# A nanobody on the strand surface of a PepSY domain

This site asks a binder to cover greasy side chains and accommodate charged ones within the same small area. The target is a PepSY domain-containing protein from an unclassified Hyphomicrobium, and its strands put isoleucine, valine and leucine close to glutamate. Covering the former is generally favorable, whereas taking water away from a carboxylate is costly unless something replaces its hydrogen bonds.

The target sequence is: MHPLFKAFIVAGLAGVLPGPSAADTPSGLADLAGVKGRDGESELLARGYTFHHGAEAKNGKITVWWNGVTQSCVEVLTQDGRYAAITTAPVKECEGDPR

The starting nanobody is: QVQLQESGGGLVQAGGSLTLSCAVSGLTDSLDAMGWFRQAPGKEREFVAAISWSDGSTYYTDSVKGRFTISRDNAKNTVFLQMNSLKPEDTAVYYCAAGGYFSAGLAGYEQIYNYWGQGTQVTVSS

Here is the predicted structure of the unmutated complex.
């Protein structure tokens, strides 16, 4: 589903909520939606996240991050240089040594 | 590289069933996410279902839950979409897609799928 932006901005659409119920953006990271990837990485590091691993995506990448203070695993889809999606991942996705 | 070939599309009456298959070939050792998307005329392509190649976890869009089942046969490198209780609004070209990272949170984003088939037409008559 393309409309990542629509999933984050539901202004004026009360009662009409389409789209997949994939996963919510962590509330502490919602402000990073749409930011440039370099800025997003700097902010994740500043907020206590460390890079765990990545995967290829069309015109972008998926990066997985661990926060040892909050015990949170998050995944980020970067598309065309910008953070297109930020979702919570199961903690087991961040288990094992970062590589 | 990786090639995906869909089959099983066709014309079926409302209330009927159809099974789509996606044969995967080539350098498949880096794949994990396998998905089905569909595109009706004049609409954007939309997510239908996904499965993890490695552990079999599945995810479905709400409009197909309870009617469609995605499954895999690792020995044959094949993914299936069983479609039951078909409705006219299920009419679309169905695409198989593959990528290296499965996640329920990202499964509906086309961008995680690096490889795509050519599509197979499903037409549900009323």
């Amino acid at each position: 589903m393309h409309p990542l932006f629509k999933a984050f901005i539901v202004a004026g659409l009360a009662g009409v909520l389409p789209g997949p119920s994939a996963a919510d953006t962590p509330s502490g990271l919602a402000d990073l939606a749409g930011v440039k990837g370099r800025d997003g990485e700097s902010e994740l590091l500043a907020r206590g996240y460390t890079f765990h691993h990545g995967a290829e995506a069309k015109n972008g990448k998926i990066t997985v991050w661990w926060n040892g203070v909050t015990q949170s695993c998050v995944e980020v889809l970067t598309q065309d240089g910008r953070y297109a999606a930020i979702t919570t991942a199961p903690v087991k996705e961040c288990e094992g040594d970062p590589r | 590289q990786v090639q995906l070939q869909e089959s099983g599309g066709g014309l079926v009456q409302a209330g009927g069933s159809l099974t789509l298959s996606c044969a995967v070939s080539g350098l498949t050792d880096s794949l994990d996410a396998m998905g089905w998307f569909r595109q009706a005329p004049g609409k954007e392509r939309e997510f239908v279902a996904a499965i993890s190649w490695s552990d079999g976890s599945t995810y479905y869009t709400d409009s197909v839950k309870g009617r469609f089942t995605i499954s895999r046969d690792n020995a044959k490198n094949t993914v299936f979409l069983q479609m039951n209780s078909l409705k006219p609004e299920d009419t679309a070209v169905y695409y198989c897609a593959a990528g290296g990272y499965f996640s329920a949170g990202l499964a509906g984003y086309e961008q995680i799928y690096n490889y795509w088939g050519q599509g197979t037409q499903v037409t549900v008559s009323s």

Numbering runs sequentially along each chain and follows no antibody scheme. All structures and effects on binding here are computed estimates that have not been tested by experiment. Each mutant is made from, and compared with, the best design so far, which I call the template.

## The CDR3 loop

The binder starts out holding on through CDR3. Its Tyr101 lies against target Ala55, Ile62, Val64 and Glu75, and both Tyr101 and Ser103 hydrogen-bond to that glutamate. Binder Leu106 and Ile112 also meet target Ile62, Tyr109 covers target Leu77 and Ala85, and Gln111 makes a main-chain hydrogen bond with target Lys58.

Carrying G105L+G108V, the binder is predicted to bind far worse than the template. Binder Gly105 only grazes target Glu75 and Thr87, and Gly108 has no lasting partner, yet the mutant cannot be placed reliably on the target. The new side chains may crowd the loop or restrict its backbone, though either substitution could be responsible.

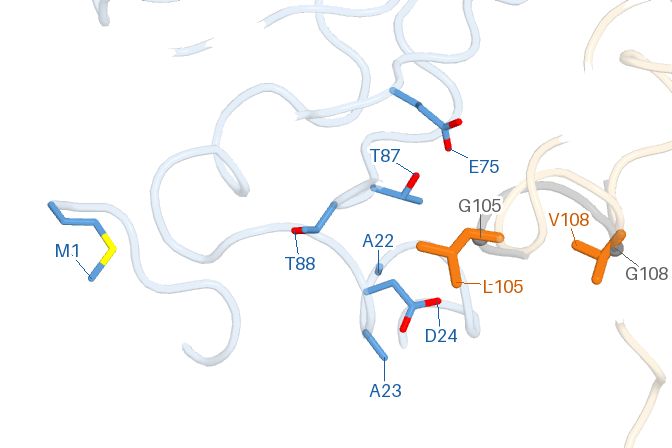
G105L+G108V near target Glu75 and Thr87, with old side chains in gray, new ones in orange and target residues in blue. Here and below, any dashes link polar atoms that lie close in one sampled model; some don't hold up in repeat predictions, and the text doesn't count them.

## The edge at target Glu56 and Ala57

Y59F+N114L is likely to be highly beneficial for binding. In CDR2, binder Tyr59 brushes target Pro20 and Ser21, while Phe59 makes no consistent contact. At the end of CDR3, Asn114 merely skims target Glu56, Ala57 and Lys58, but Leu114 settles against Glu56 and Ala57. A leucine can cover the alanine methyl and the aliphatic stem of the glutamate, which is a plausible source of the gain, although the substitutions are not separated. This mutant becomes the template.

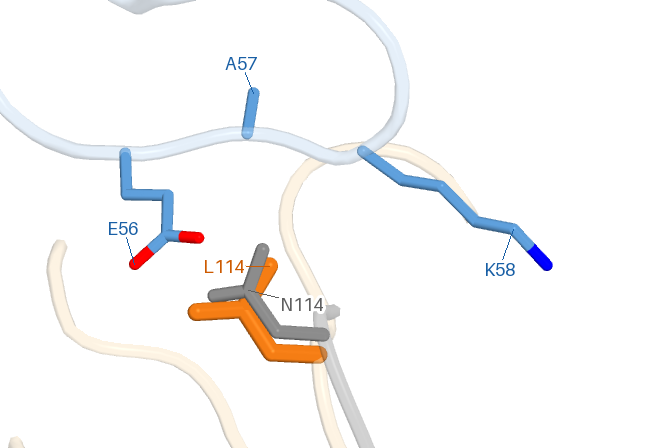
N114L beside target Glu56, Ala57 and Lys58.

The predicted grip of the Y101R+Y109R mutant loosens sharply. Binder Arg101 forms salt bridges with target Glu75 and Glu93, hydrogen-bonds to His53 and still rests on Ile62, but it gives up the tyrosine's packing on Ala55 and Val64. Arg109 keeps the contacts with target Leu77 and Ala85. I suspect that the salt bridges do not repay the loss of aromatic rings and the cost of partly burying charges.

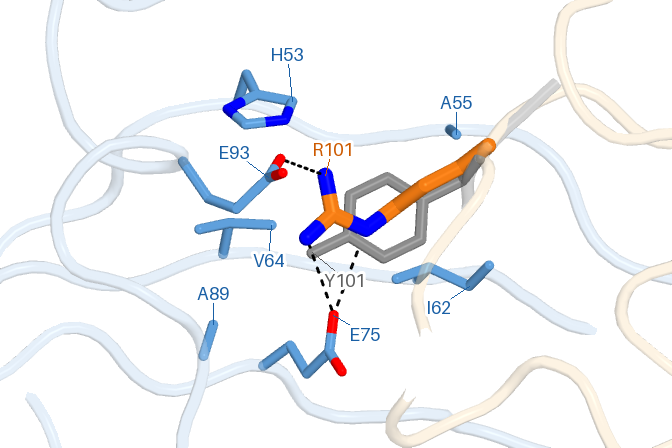
Y101R among target His53, Ile62, Glu75 and Glu93.

With Y109L+L114I, the binder is expected to bind much more weakly than the template. Binder Ile114 still lies on target Glu56 and Ala57, whereas Leu109 scarcely reaches target Leu77 and Ala85. The visible loss is at position 109, suggesting that reach matters there, but a cost from the branching of isoleucine is not excluded.

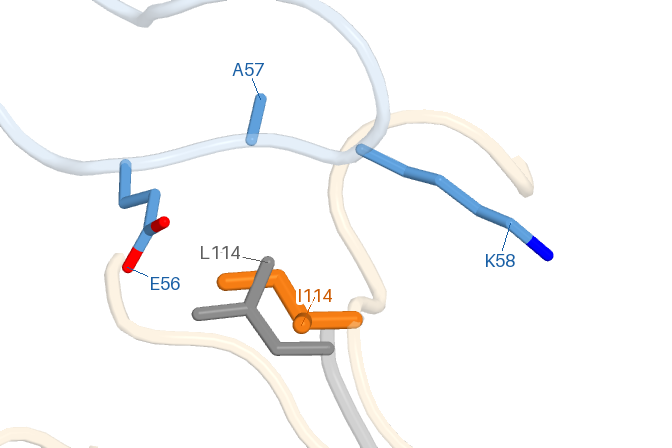
L114I next to target Glu56, Ala57 and Lys58.

L114E is likely to be very detrimental to binding. The leucine's packing on target Glu56 and Ala57 disappears, and the glutamate finds no stable partner, even with target Lys58 nearby. This single substitution shows that position 114 matters in the model, probably because the patch favors a nonpolar cover and Glu56 repels another carboxylate.

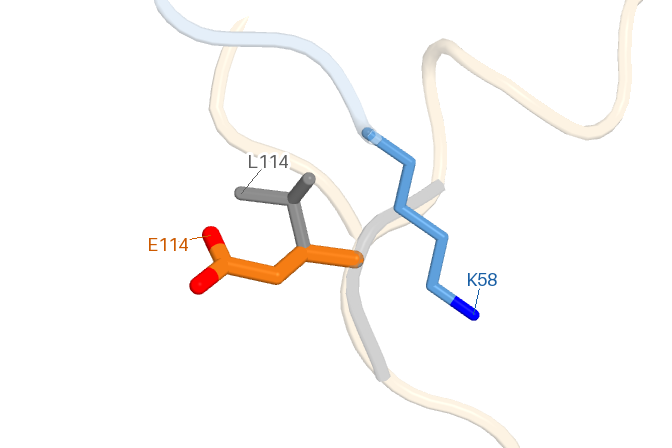
L114E near target Lys58, with the earlier binder superimposed on the new pose.

## Around target Glu75

The modeled hold of Y101S+L106V on the target weakens greatly. In the template, binder Tyr101 spans the surface from target Ala55 to Glu93, and Leu106 covers target Ile62, Glu75 and Leu77. Both replacements are shorter, and no convincing complex emerges, presumably because too little is left to fill the center of the site.

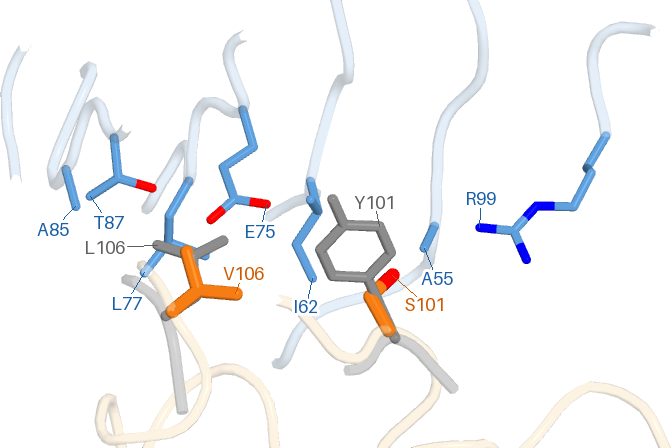
Y101S+L106V superimposed on the earlier design's pose, near target Ala55, Ile62, Glu75 and Leu77.

Carrying Y101W+L114Y, the binder is predicted to do far worse than the template. The pose is too uncertain to assign new contacts. Tryptophan cannot put a donor exactly where the tyrosine hydroxyl meets target Glu75, and Tyr114 may be too bulky for the leucine's place on target Glu56 and Ala57. Either could upset the fit.

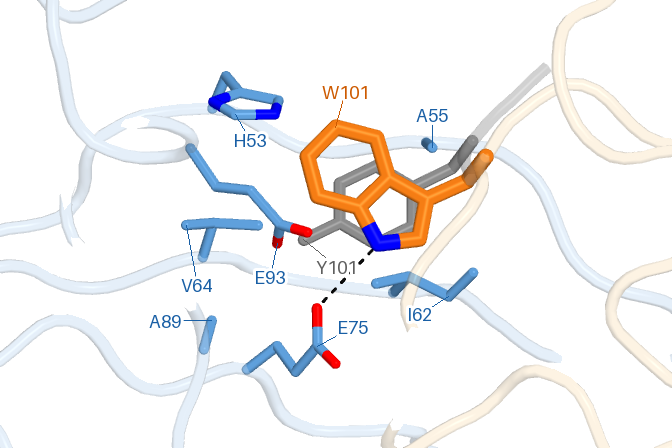
Y101W with target Ala55, Ile62, Val64 and Glu75.

Y101F+Y109L is likely to harm binding severely, and it too leaves the pose unresolved. Phenylalanine keeps the ring at binder position 101 but lacks the hydroxyl that bonds to target Glu75. It is tempting to blame that one atom, but Y109L removes the ring over target Leu77 and Ala85 and has already appeared in a poor mutant.

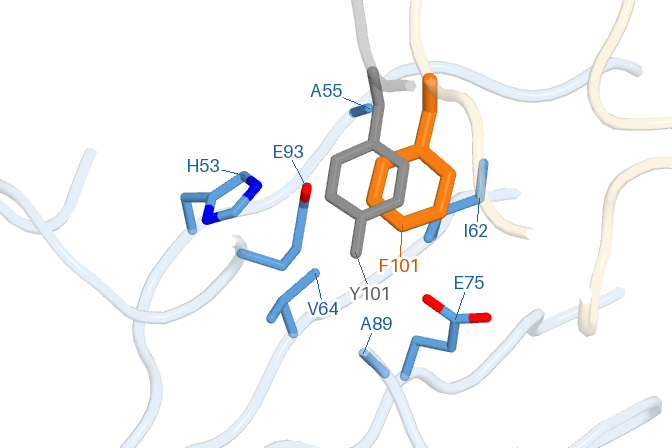
Y101F facing target Ile62, Val64 and Glu75.

The computed grip of Y101R+S103E is far looser. Both binder hydroxyls that bond to target Glu75 are gone, and the model offers no dependable placement. Arg101 comes with a pose when paired with Arg109, so I suspect an added penalty from Glu103, which would bring a carboxylate up against the target's own.

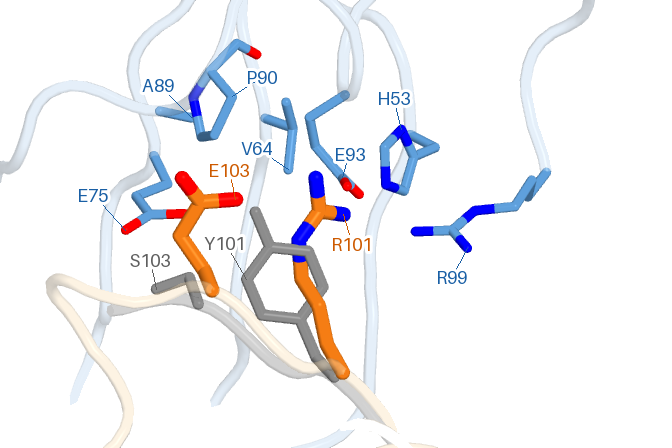
Y101R+S103E superimposed on the earlier design's pose, near target His53, Glu75 and Glu93.

With S103K alone, the binder is expected to bind much worse than the template. A lysine might seem a natural partner for target Glu75, but replacing the serine that bonds to it leaves no well-defined complex. The position seems to need a short donor in a precise place, which opposite charge does not replace.

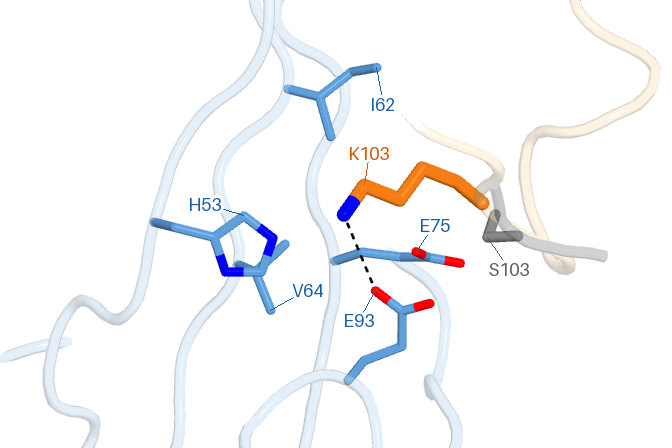
S103K near target Glu75 and Glu93.

## Target Ile62 and the flank at Thr87

G108L+I112V is likely to be beneficial for binding. Binder Val112 rests on target Ile62 just as the isoleucine does, and Leu108, like the glycine, has no persistent contact, so the contacts do not explain the gain. Both substitutions go into the new template. Evidently position 108 can accept a side chain, at least a leucine in this pairing.

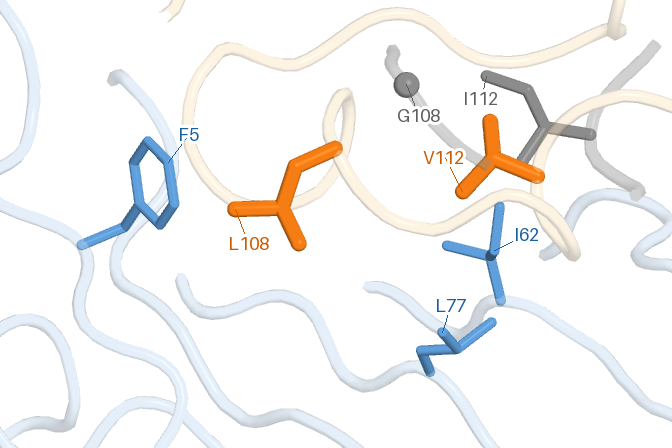
G108L+I112V with target Phe5, Ile62 and Leu77.

The predicted grip of Y101D+G105R slackens markedly. Binder Asp101 hydrogen-bonds to target His53, but it loses the tyrosine's packing and sits close to the like charges of target Glu75 and Glu93. Arg105 reaches beyond the glycine, lying on target Thr87 and forming a salt bridge with Asp24. The binder shifts, its Ser57 gains a hydrogen bond to target Lys92, and its Leu106 leaves target Ile62. The peripheral gains apparently cannot offset the disturbed center.

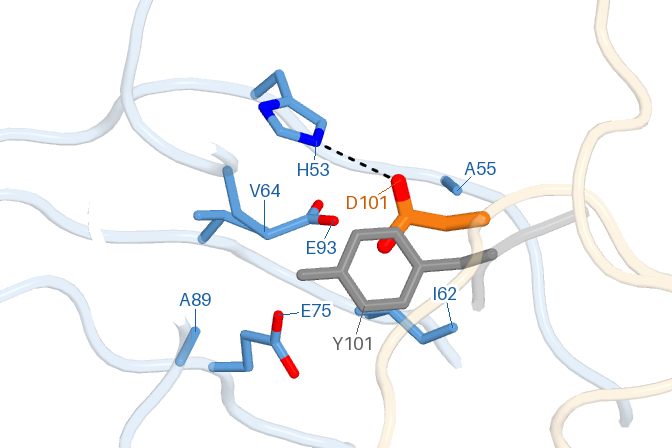
Y101D among target His53, Ile62, Glu75 and Glu93.

Carrying D55P+G105F, the binder is predicted to bind far less well than the template. In CDR2, proline loses the slight contact of binder Asp55 with target Lys92. Phe105 adds packing on target Asp24, Thr87 and Thr88, but again the pose moves and binder Leu106 comes off target Ile62. Seeing this with both arginine and phenylalanine suggests that bulk at position 105 levers the loop out of place.

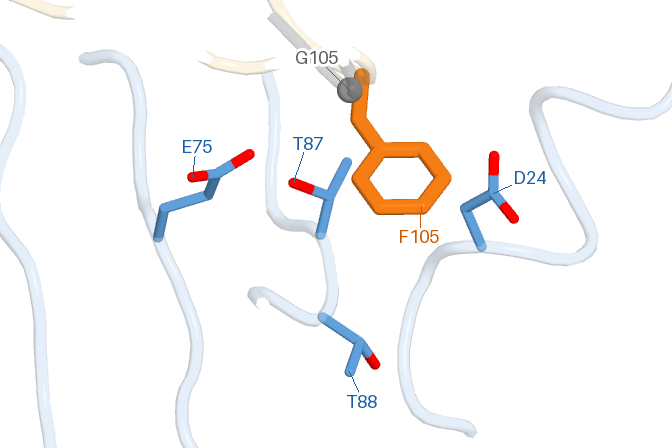
G105F near target Asp24, Thr87 and Thr88, with the earlier binder superimposed on the new pose.

## The rim at target Pro90 and Pro20, and the adjoining strands

A104P is likely to benefit binding. Binder Ala104 has no regular partner, and the proline only brushes target Pro90. So light a contact is a thin explanation, and the proline may instead stiffen the loop beside Ser103 in a shape suited to binding. This mutant becomes the template.

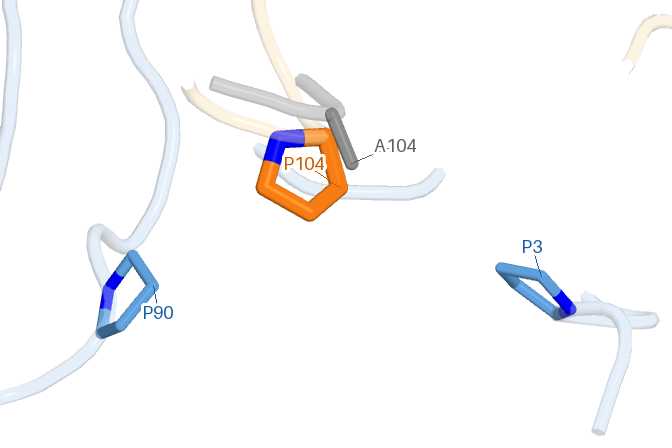
A104P with target Pro3 and Pro90.

The modeled hold of Y101I+G105T weakens greatly. Binder Ile101 packs on target Gly54, Ala55 and Ile62, but loses Val64, Glu93 and the hydrogen bond to Glu75. Thr105 supplies hydrogen bonds to target Glu75 and Thr87. Elsewhere, binder Ser57 bonds to target Lys92, Pro104 closes onto target Pro90 and Leu108 onto target Pro20. These additions seem not to make up for the tyrosine, though Thr105 may carry its own cost.

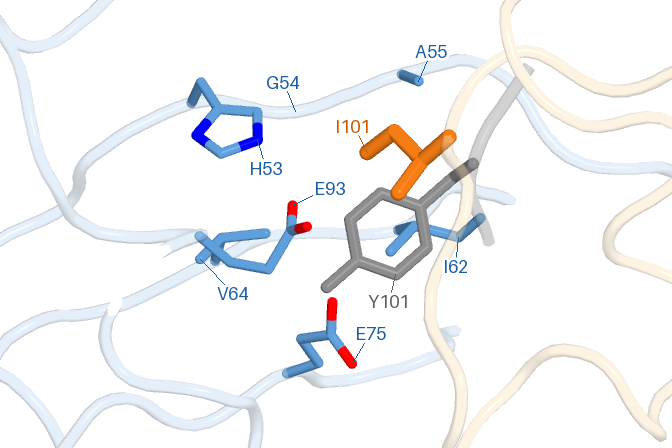
Y101I beside target Gly54, Ala55, Ile62 and Glu75.

With F102Y+Y109F, the binder is expected to bind about as well as the template, which stays in place. Binder residue 102 grazes target Glu93 with or without a hydroxyl. Phe109 loses the tyrosine's contact with target Pro20 but keeps Leu77 and Ala85. Unless the two effects cancel, the ring matters more than the hydroxyl at position 109.

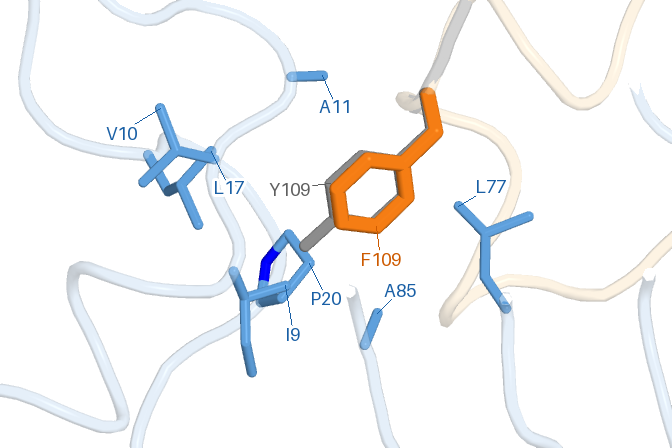
Y109F near target Pro20, Leu77 and Ala85, with the earlier binder superimposed on the new pose.

S103T+V112N is likely to be strongly detrimental, and the mutant has no trustworthy pose. Threonine keeps a hydroxyl at binder position 103, but its methyl may crowd the approach to target Glu75. Asparagine puts a polar amide where valine covers target Ile62. The two possible costs cannot be separated.

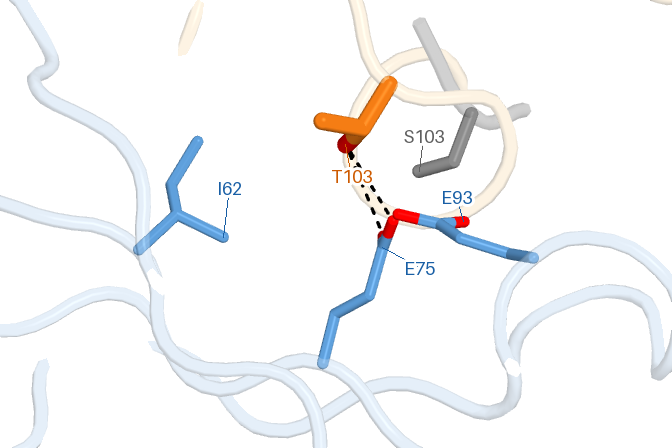
S103T near target Ile62, Glu75 and Glu93.

## The whole interface

The best design carries Y59F+A104P+G108L+I112V+N114L and is predicted to bind far better than the starting nanobody, with a confidently modeled interface.

Its sequence is: QVQLQESGGGLVQAGGSLTLSCAVSGLTDSLDAMGWFRQAPGKEREFVAAISWSDGSTFYTDSVKGRFTISRDNAKNTVFLQMNSLKPEDTAVYYCAAGGYFSPGLALYEQVYLYWGQGTQVTVSS

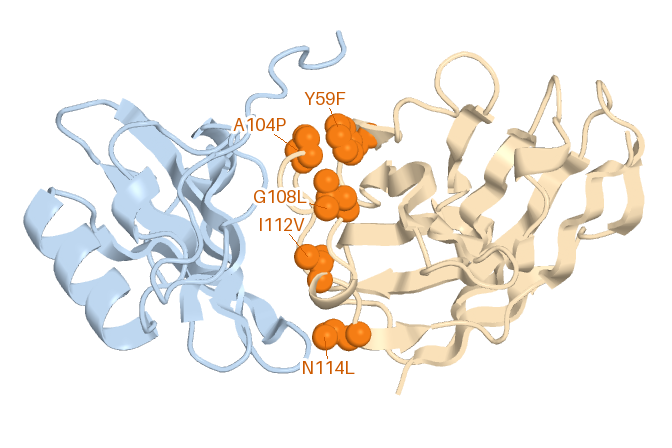
The final complex, with the target in pale blue, the binder in pale orange and side chains that differ from the start as orange spheres.

The predictions favor a binder that covers the nonpolar strand surface while meeting target Glu75 with neutral hydroxyls. Tyr101 does both, and every mutant replacing it fares much worse, although it is never changed alone. Ser103 supplies the companion hydroxyl. Around them, the models favor aliphatic side chains at binder positions 106 and 112 over target Ile62, an aromatic ring at 109 over target Leu77 and Ala85, and leucine at 114 over target Glu56 and Ala57. Proline suits position 104. At the margins, binder Gln111 hydrogen-bonds to the main chain of target Lys58 and to Gln79, and binder Asp55 forms a salt bridge with target Lys92.

The same predictions argue against charge at binder positions 101 and 103, a carboxylate at 114 and, more tentatively, a leucine at 109 or any enlargement of Gly105. They do not favor extra salt bridges or rim contacts that come at the expense of the packing around target Ile62 and Glu75.